# Reshaping a nanobody against a ribonuclease P protein

The target is the ribonuclease P protein component from a Hydrogenedentes bacterium.

Target sequence: MPGIFGFPKKYRLRKKKEFDYVFKNGKRISGRGLVCYWLEDESMGYKLGIVVPRKVGCAVVRNRIKRYIREYYRLHRPFFKKVGALIVVARPQVGEWTHREIDAELDSLLKQEGILDG

Starting nanobody, numbered sequentially along the chain: EVQLLESGGGLVQPGGSLRLSCAASGRTSSLYLMGWFRQAPGKGREFVATIDLDLDMTYYGDSVKGRFTISRDNSKNTAYLQMNSLRAEDTAVYYCAAIGSSVTTVSDVRGYNYWGQGTQVTVSS

Predicted structure:
């Protein structure tokens, strides 16, 4: 599980209060299979939350999707143009998606919002 | 071209319960969020609760968390607000609100582009 050990604890949204805050105050950016909530906030710093509901698939599938999202964030966070918290929520159809499909949609959504250069 | 119609308001004693309904009609397939805001006399509209129609996720204002529950029917055309343990400060006109097409913040009244006419909820002994 290299992705889990390679993803620093300081970039993780962990508390329900933090998730609630970002869900309520962040900007909802909807894609075909992923929905992102983005809250620009320098005091919070770079944070990632991931929600992969049970409807997406079994535990193996859900953990694989989470791993893909974490790997994307780790590789692209240094190039973010804005500082803030990101929550990525997977719709059920994402259980059938490849790593490349997840990468492509995150790329599209984050560029649309100006978090990455398009 | 989405219309929202609230129902279920009324007079109730403190500690009582009410259930509000909001029926959506028109181009409802474009809706992403449905919820309620409330407005007491002389005040702005306060966020109460919203349900995400894509994700079945719910969001609550701090003053109602734990007492109110938002839900929806399987068709996604109707949202419900179950209001329990009602208090005098819950007295307000409750407006159903929805978002269909824009990127927005769930709790921000300015992001909701469809609104109902409102239903009065009065909590009084």
């Amino acid at each position: 599980m290299p992705g889990i050990f390679g993803f620093p604890k300081k970039y993780r949204l962990r508390k329900k209060k933090e998730f609630d805050y970002v869900f309520k105050n962040g900007k909802r950016i909807s894609g075909r299979g992923l929905v992102c909530y983005w809250l620009e906030d320098e005091s919070m710093g770079y944070k990632l939350g991931i929600v992969v509901p049970r409807k997406v698939g079994c535990a193996v599938v859900r953990n694989r999707i989470k791993r893909y999202i974490r790997e994307y964030y780790r590789l692209h966070r240094p190039f973010f143009k804005k500082v803030g918290a990101l929550i990525v929520v997977a719709r059920p159809q994402v259980g059938e998606w490849t790593h490349r499909e997840i990468d492509a949609e995150l790329d599209s959504l984050l560029k649309q919002e100006g978090i990455l250069d398009g | 071209e989405v219309q929202l119609l609230e129902s279920g308001g009324g007079l109730v004693q403190p500690g009582g319960s009410l259930r509000l309904s909001c029926a959506a009609s028109g181009r409802t397939s474009s809706l992403y969020l449905m919820g309620w805001f409330r407005q007491a006399p002389g005040k702005g509209r306060e966020f109460v609760a919203t349900i995400d129609l894509d994700l079945d996720m719910t969001y609550y204002g701090d003053s109602v968390k734990g007492r109110f529950t938002i839900s929806r029917d399987n068709s996604k055309n109707t949202a419900y607000l179950q209001m329990n343990s009602l208090r005098a400060e819950d007295t307000a006109v409750y407006y159903c609100a929805a978002i269909g097409s824009s990127v927005t913040t769930v709790s921000d009244v300015r992001g909701y582009n469809y609104w109902g006419q409102g239903t009065q909820v009065t909590v009084s002994s």

All structures and binding effects here are computational predictions, and none comes from an experiment.

## CDR1 and CDR3 around the target's Arg28 and Ser30

The first round tries p.Leu33Tyr in CDR1, and the design ranks far lower. The binder's Leu33 only grazes the target's Arg28. With tyrosine, the complex cannot be modelled with confidence, so there are no new contacts to interpret. The starting design stays.

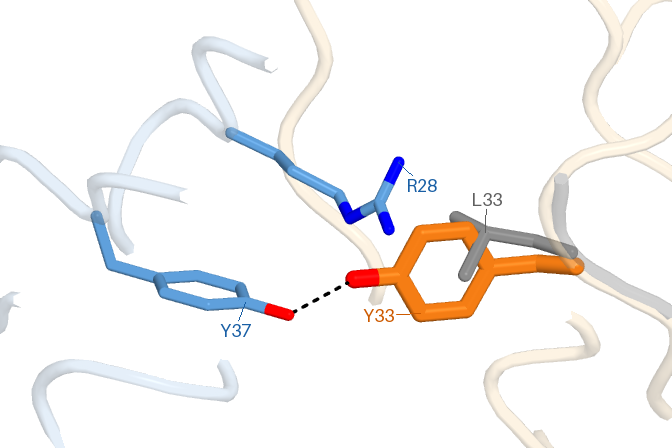
The p.Leu33Tyr site with the target's Arg28 and Tyr37, showing the old side chain in gray, the new one in orange and target residues in blue. The close-ups each come from a single predicted structure, whose polar contacts are dashed; a bond that most other predictions lack is treated as absent in the text.

Next, p.Ser102Lys in CDR3 is predicted to boost binding. Serine has no lasting contact, whereas lysine rests against the target's Ser30 and forms a backbone-to-backbone hydrogen bond with it. The binder's Leu33 and Val106 also settle against the target's Arg28 and Lys24, respectively, suggesting a better seated loop. This becomes the best design so far.

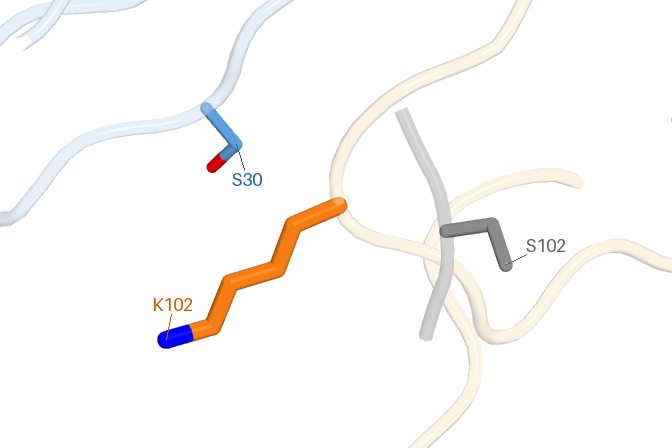
The p.Ser102Lys mutation beside the target's Ser30, with the old binder laid onto the new pose.

With p.Lys102His, the modelled interface deteriorates. Histidine gives up both the hydrogen bond and the packing at the target's Ser30 and merely brushes Arg28. Lys102 is kept.

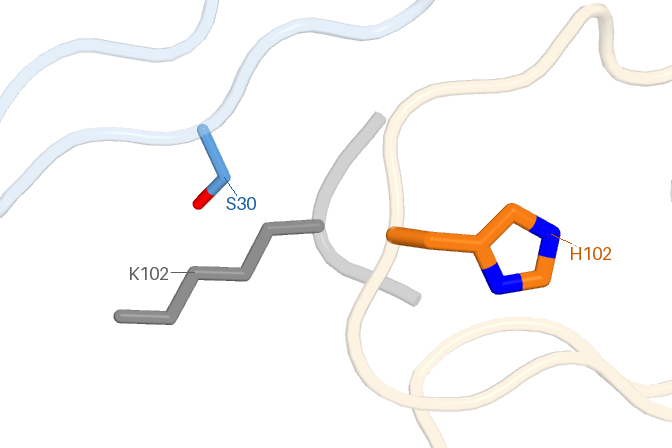
The p.Lys102His mutation and the target's Ser30.

Trying p.Lys102Thr leaves the ranking about level. Threonine loses the packing on the target's Ser30 but preserves the backbone bond, so a positive charge appears unnecessary here. Lysine remains.

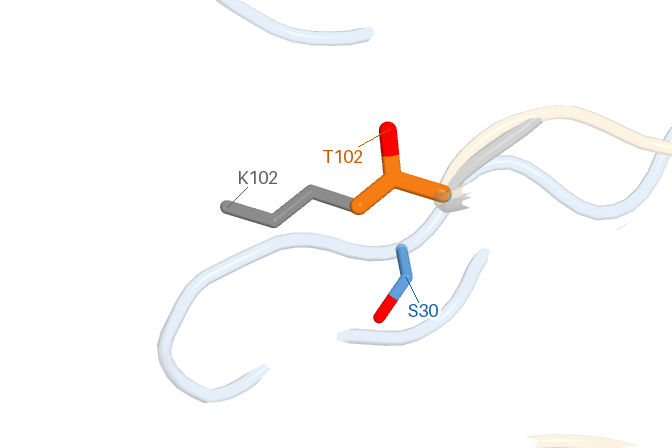
The target's Ser30 with the p.Lys102Thr mutation.

## CDR3 at the target's Lys24 and Asn25

The pair p.Asp54Thr + p.Ser107Lys is predicted to diminish binding sharply. In CDR2, Asp54 forms salt bridges with the target's Arg28 and Arg91, which threonine replaces with hydrogen bonds. In CDR3, Lys107 keeps serine's backbone pairing with the target's Lys24 and its hydrogen bond to Asn25, but loses another bond to the Lys24 backbone. Removing a negative charge and adding a positive one may suit this basic surface poorly, though neither mutation is tested alone. Both are dropped.

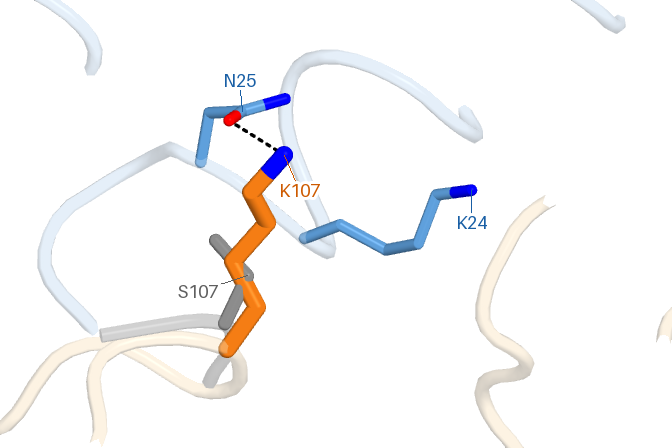
The p.Ser107Lys mutation with the target's Lys24 and Asn25.

Combining p.Thr104Leu + p.Ser107Asn makes little predicted difference. Leu104 retains the backbone bond to the target's Arg28 and adds packing there, while the binder's Leu33 loses its own. Asn107, like lysine, keeps the backbone pairing with the target's Lys24 and the bond to Asn25 while losing serine's additional bond. That extra bond may therefore be dispensable. Neither mutation is adopted.

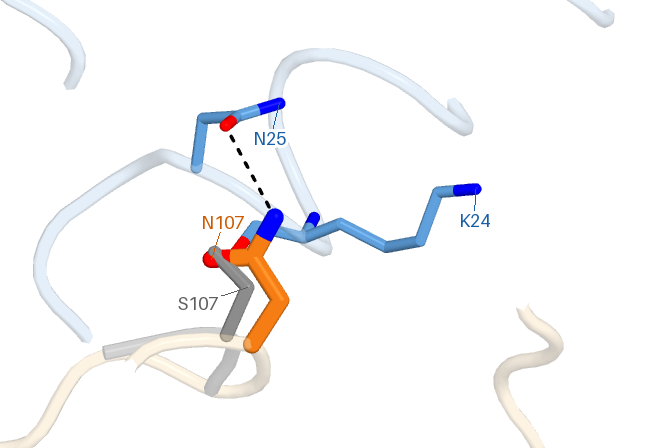
The p.Ser107Asn mutation next to the target's Lys24 and Asn25.

The design with p.Ser107Pro ranks far lower. Serine's hydrogen bonds to the target's Lys24 and Asn25 vanish, leaving only a faint touch on Lys24. Proline has no backbone NH to donate and restricts the loop's shape, either of which could explain the loss. Ser107 stays.

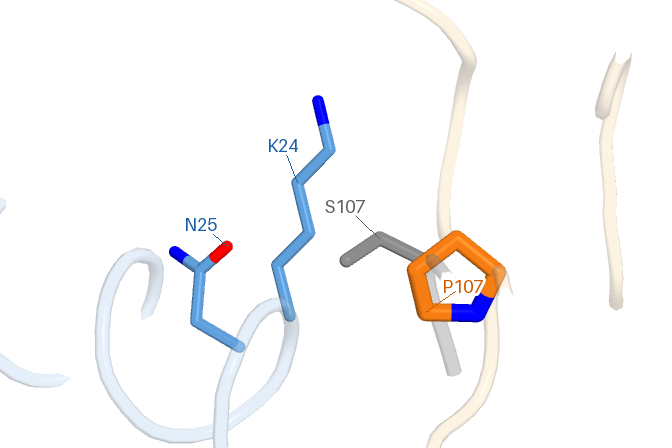
The target's Lys24 and Asn25 with p.Ser107Pro.

## CDR3 along the target's strand, and neighbouring CDR1

The mutation p.Thr104Ala is expected to help. Alanine makes the same backbone bond to the target's Arg28 as threonine, and the neighbouring Val103 gains packing on the target's Ile29 and Glu113. A smaller side chain may let the loop lie more snugly along the strand. Ala104 joins Lys102 in the best design so far.

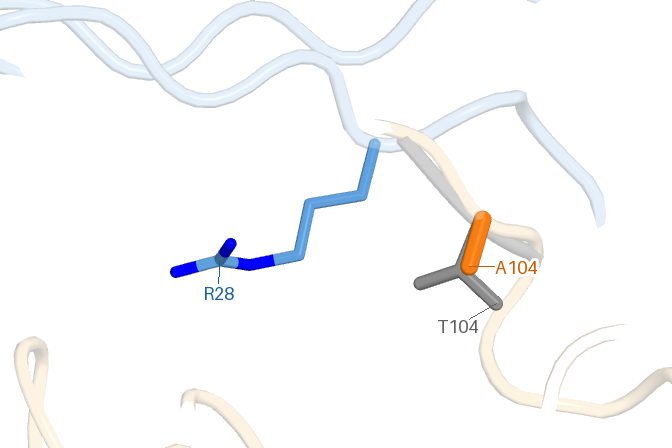
The p.Thr104Ala mutation beside the target's Arg28.

In the next round, p.Lys102Phe is expected to hurt. The backbone bond to the target's Ser30 survives, so the contacts do not explain the drop. Together with histidine, the result suggests that aromatic rings fit poorly here. Lysine is retained.

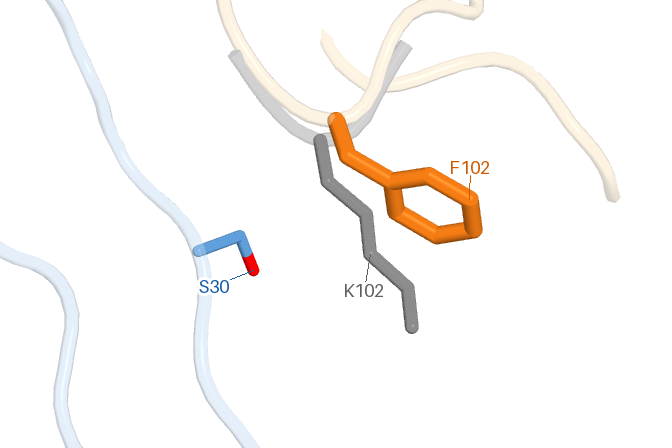
The p.Lys102Phe mutation near the target's Ser30.

Under p.Leu33Tyr + p.Thr105Tyr, the modelled interface deteriorates badly. Tyr33 goes well beyond leucine's light touch, packing on the target's Arg28 and hydrogen bonding to Arg28 and Tyr37. Position 105 shifts from the target's Asn25 and Gly26 to Gly26 and Lys27. Meanwhile, the binder's Tyr59 and Val106 lose their packing on the target's Lys24, and Ser107 loses its backbone pairing with it. Tyr33 is the likelier culprit, given its effect alone. The pair is discarded.

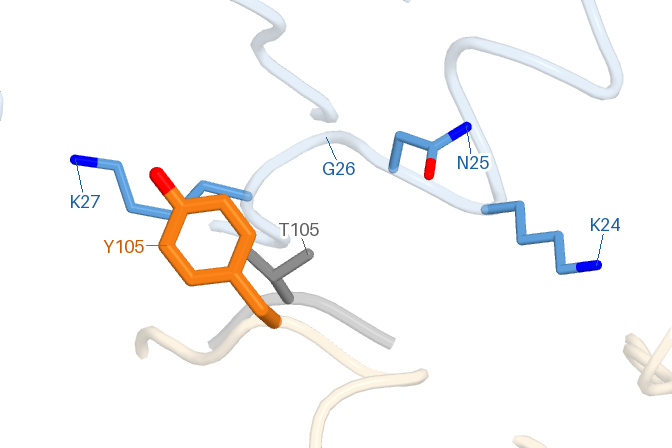
The p.Thr105Tyr mutation with the target's Lys24, Asn25, Gly26 and Lys27.

The p.Lys102Arg variant ranks about the same as the best design so far. Arginine keeps the backbone pairing with the target's Ser30 and adds packing and another hydrogen bond to that residue's backbone. The additions bring no clear predicted gain, and Lys102 stays.

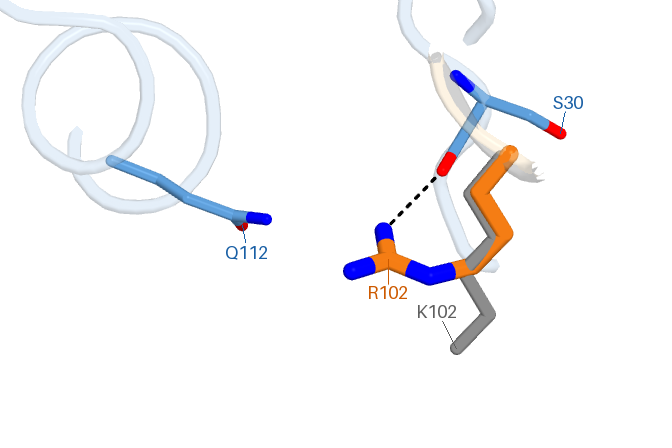
The p.Lys102Arg mutation with the target's Ser30 and Gln112.

## CDR2 and CDR3 across the target's sheet and adjoining loops

With p.Asp54Gln + p.Thr105Ile, the modelled interface improves. At this stage Asp54 has a salt bridge to the target's Arg91. The longer, neutral glutamine packs on Arg91 instead and hydrogen bonds to the target's Arg28 and Ser30. Ile105 covers the target's Asn25 and Gly26 as threonine does, with a more hydrophobic surface. Either mutation could be responsible, and both enter the best design so far.

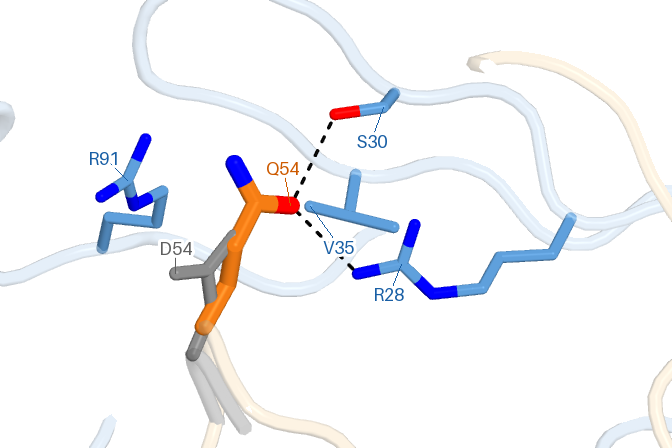
The p.Asp54Gln mutation among the target's Arg28, Ser30, Val35 and Arg91.

The CDR2 mutation p.Leu55Ala is predicted to diminish binding. Leucine lies on a hydrophobic patch formed by the target's Val35, Tyr37 and Val89, while alanine scarcely reaches Val89. Its methyl group is probably too small to cover the patch, and Leu55 is kept.

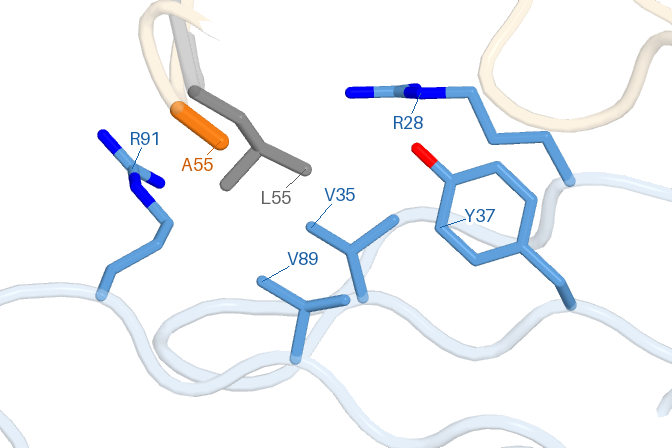
The p.Leu55Ala mutation with the target's Arg28, Val35, Tyr37, Val89 and Arg91.

The combination p.Gln54Asp + p.Val103Thr ranks lower. Aspartate forms salt bridges with the target's Arg28 and Arg91 but gives up glutamine's bond to Ser30 and its packing on Arg91. Thr103, similar in shape to valine but more polar, stays on the target's Lys27 and Ile29 and loses Glu113. The two effects cannot be separated, although regaining salt bridges is evidently no guarantee of a higher rank. Gln54 and Val103 remain.

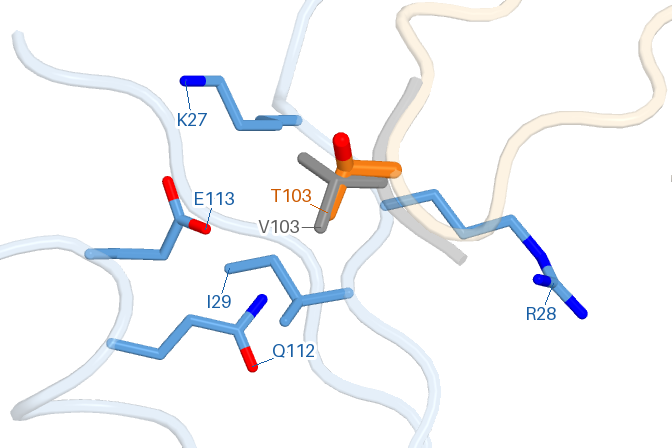
The p.Val103Thr mutation with the target's Lys27, Arg28, Ile29, Gln112 and Glu113.

Predicted binding is roughly unchanged by p.Ile105Tyr. Packing moves from the target's Asn25 and Gly26 to Gly26 and Lys27, and the binder's Val106 picks up the target's Arg28. The binder's Ser107 loses its backbone pairing with Lys24, and its Lys65 loses a salt bridge to Asp20 along with an unfavorable approach to Lys16. These changes may offset one another. Tolerance of tyrosine here also points to Tyr33 as the problem in the earlier pair. Ile105 stays.

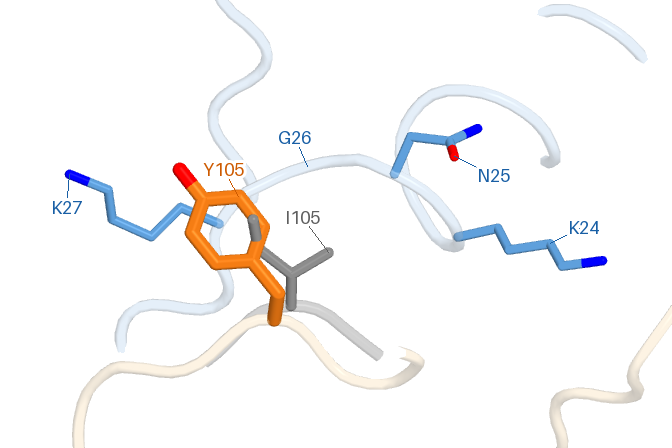
The p.Ile105Tyr mutation beside the target's Lys24, Asn25, Gly26 and Lys27.

## What the target wants from a binder

The best design overall carries p.Asp54Gln + p.Ser102Lys + p.Thr104Ala + p.Thr105Ile. It ranks far higher than the starting nanobody, and its interface is modelled with confidence.

Final sequence: EVQLLESGGGLVQPGGSLRLSCAASGRTSSLYLMGWFRQAPGKGREFVATIDLQLDMTYYGDSVKGRFTISRDNSKNTAYLQMNSLRAEDTAVYYCAAIGSKVAIVSDVRGYNYWGQGTQVTVSS

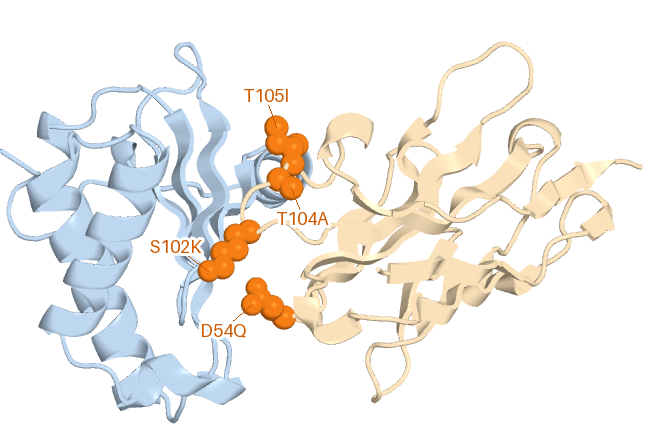
The whole final complex, with the target in pale blue, the binder in pale orange and side chains that differ from the start as orange spheres.

The predictions favor a CDR3 that pairs backbone to backbone with the target, joining binder positions 102, 104 and 107 to the target's Ser30, Arg28 and Lys24, respectively. Position 102 does well with lysine, arginine or threonine, and 104 with a small alanine. Serine suits 107, where asparagine also appears tolerated. Between them, Val103 packs on the target's Lys27, Ile29 and Glu113, and 105 accepts isoleucine or tyrosine over Gly26.

In CDR2, the predictions favor a substantial hydrophobic side chain at 55, with leucine covering the target's Val35, Tyr37 and Val89. Glutamine at 54 looks useful, though it is only ever changed alongside another residue. Several unmutated binder residues complete the modelled interface: Asp52 pairs with the target's Arg28, Met57 and Tyr59 lie on Phe23, and the framework's Asp62 and Lys65 form salt bridges with Lys24 and Asp20, respectively.

The predictions argue against tyrosine at binder position 33, aromatic rings at 102, proline at 107, alanine at 55, and the combination of Thr54 with Lys107.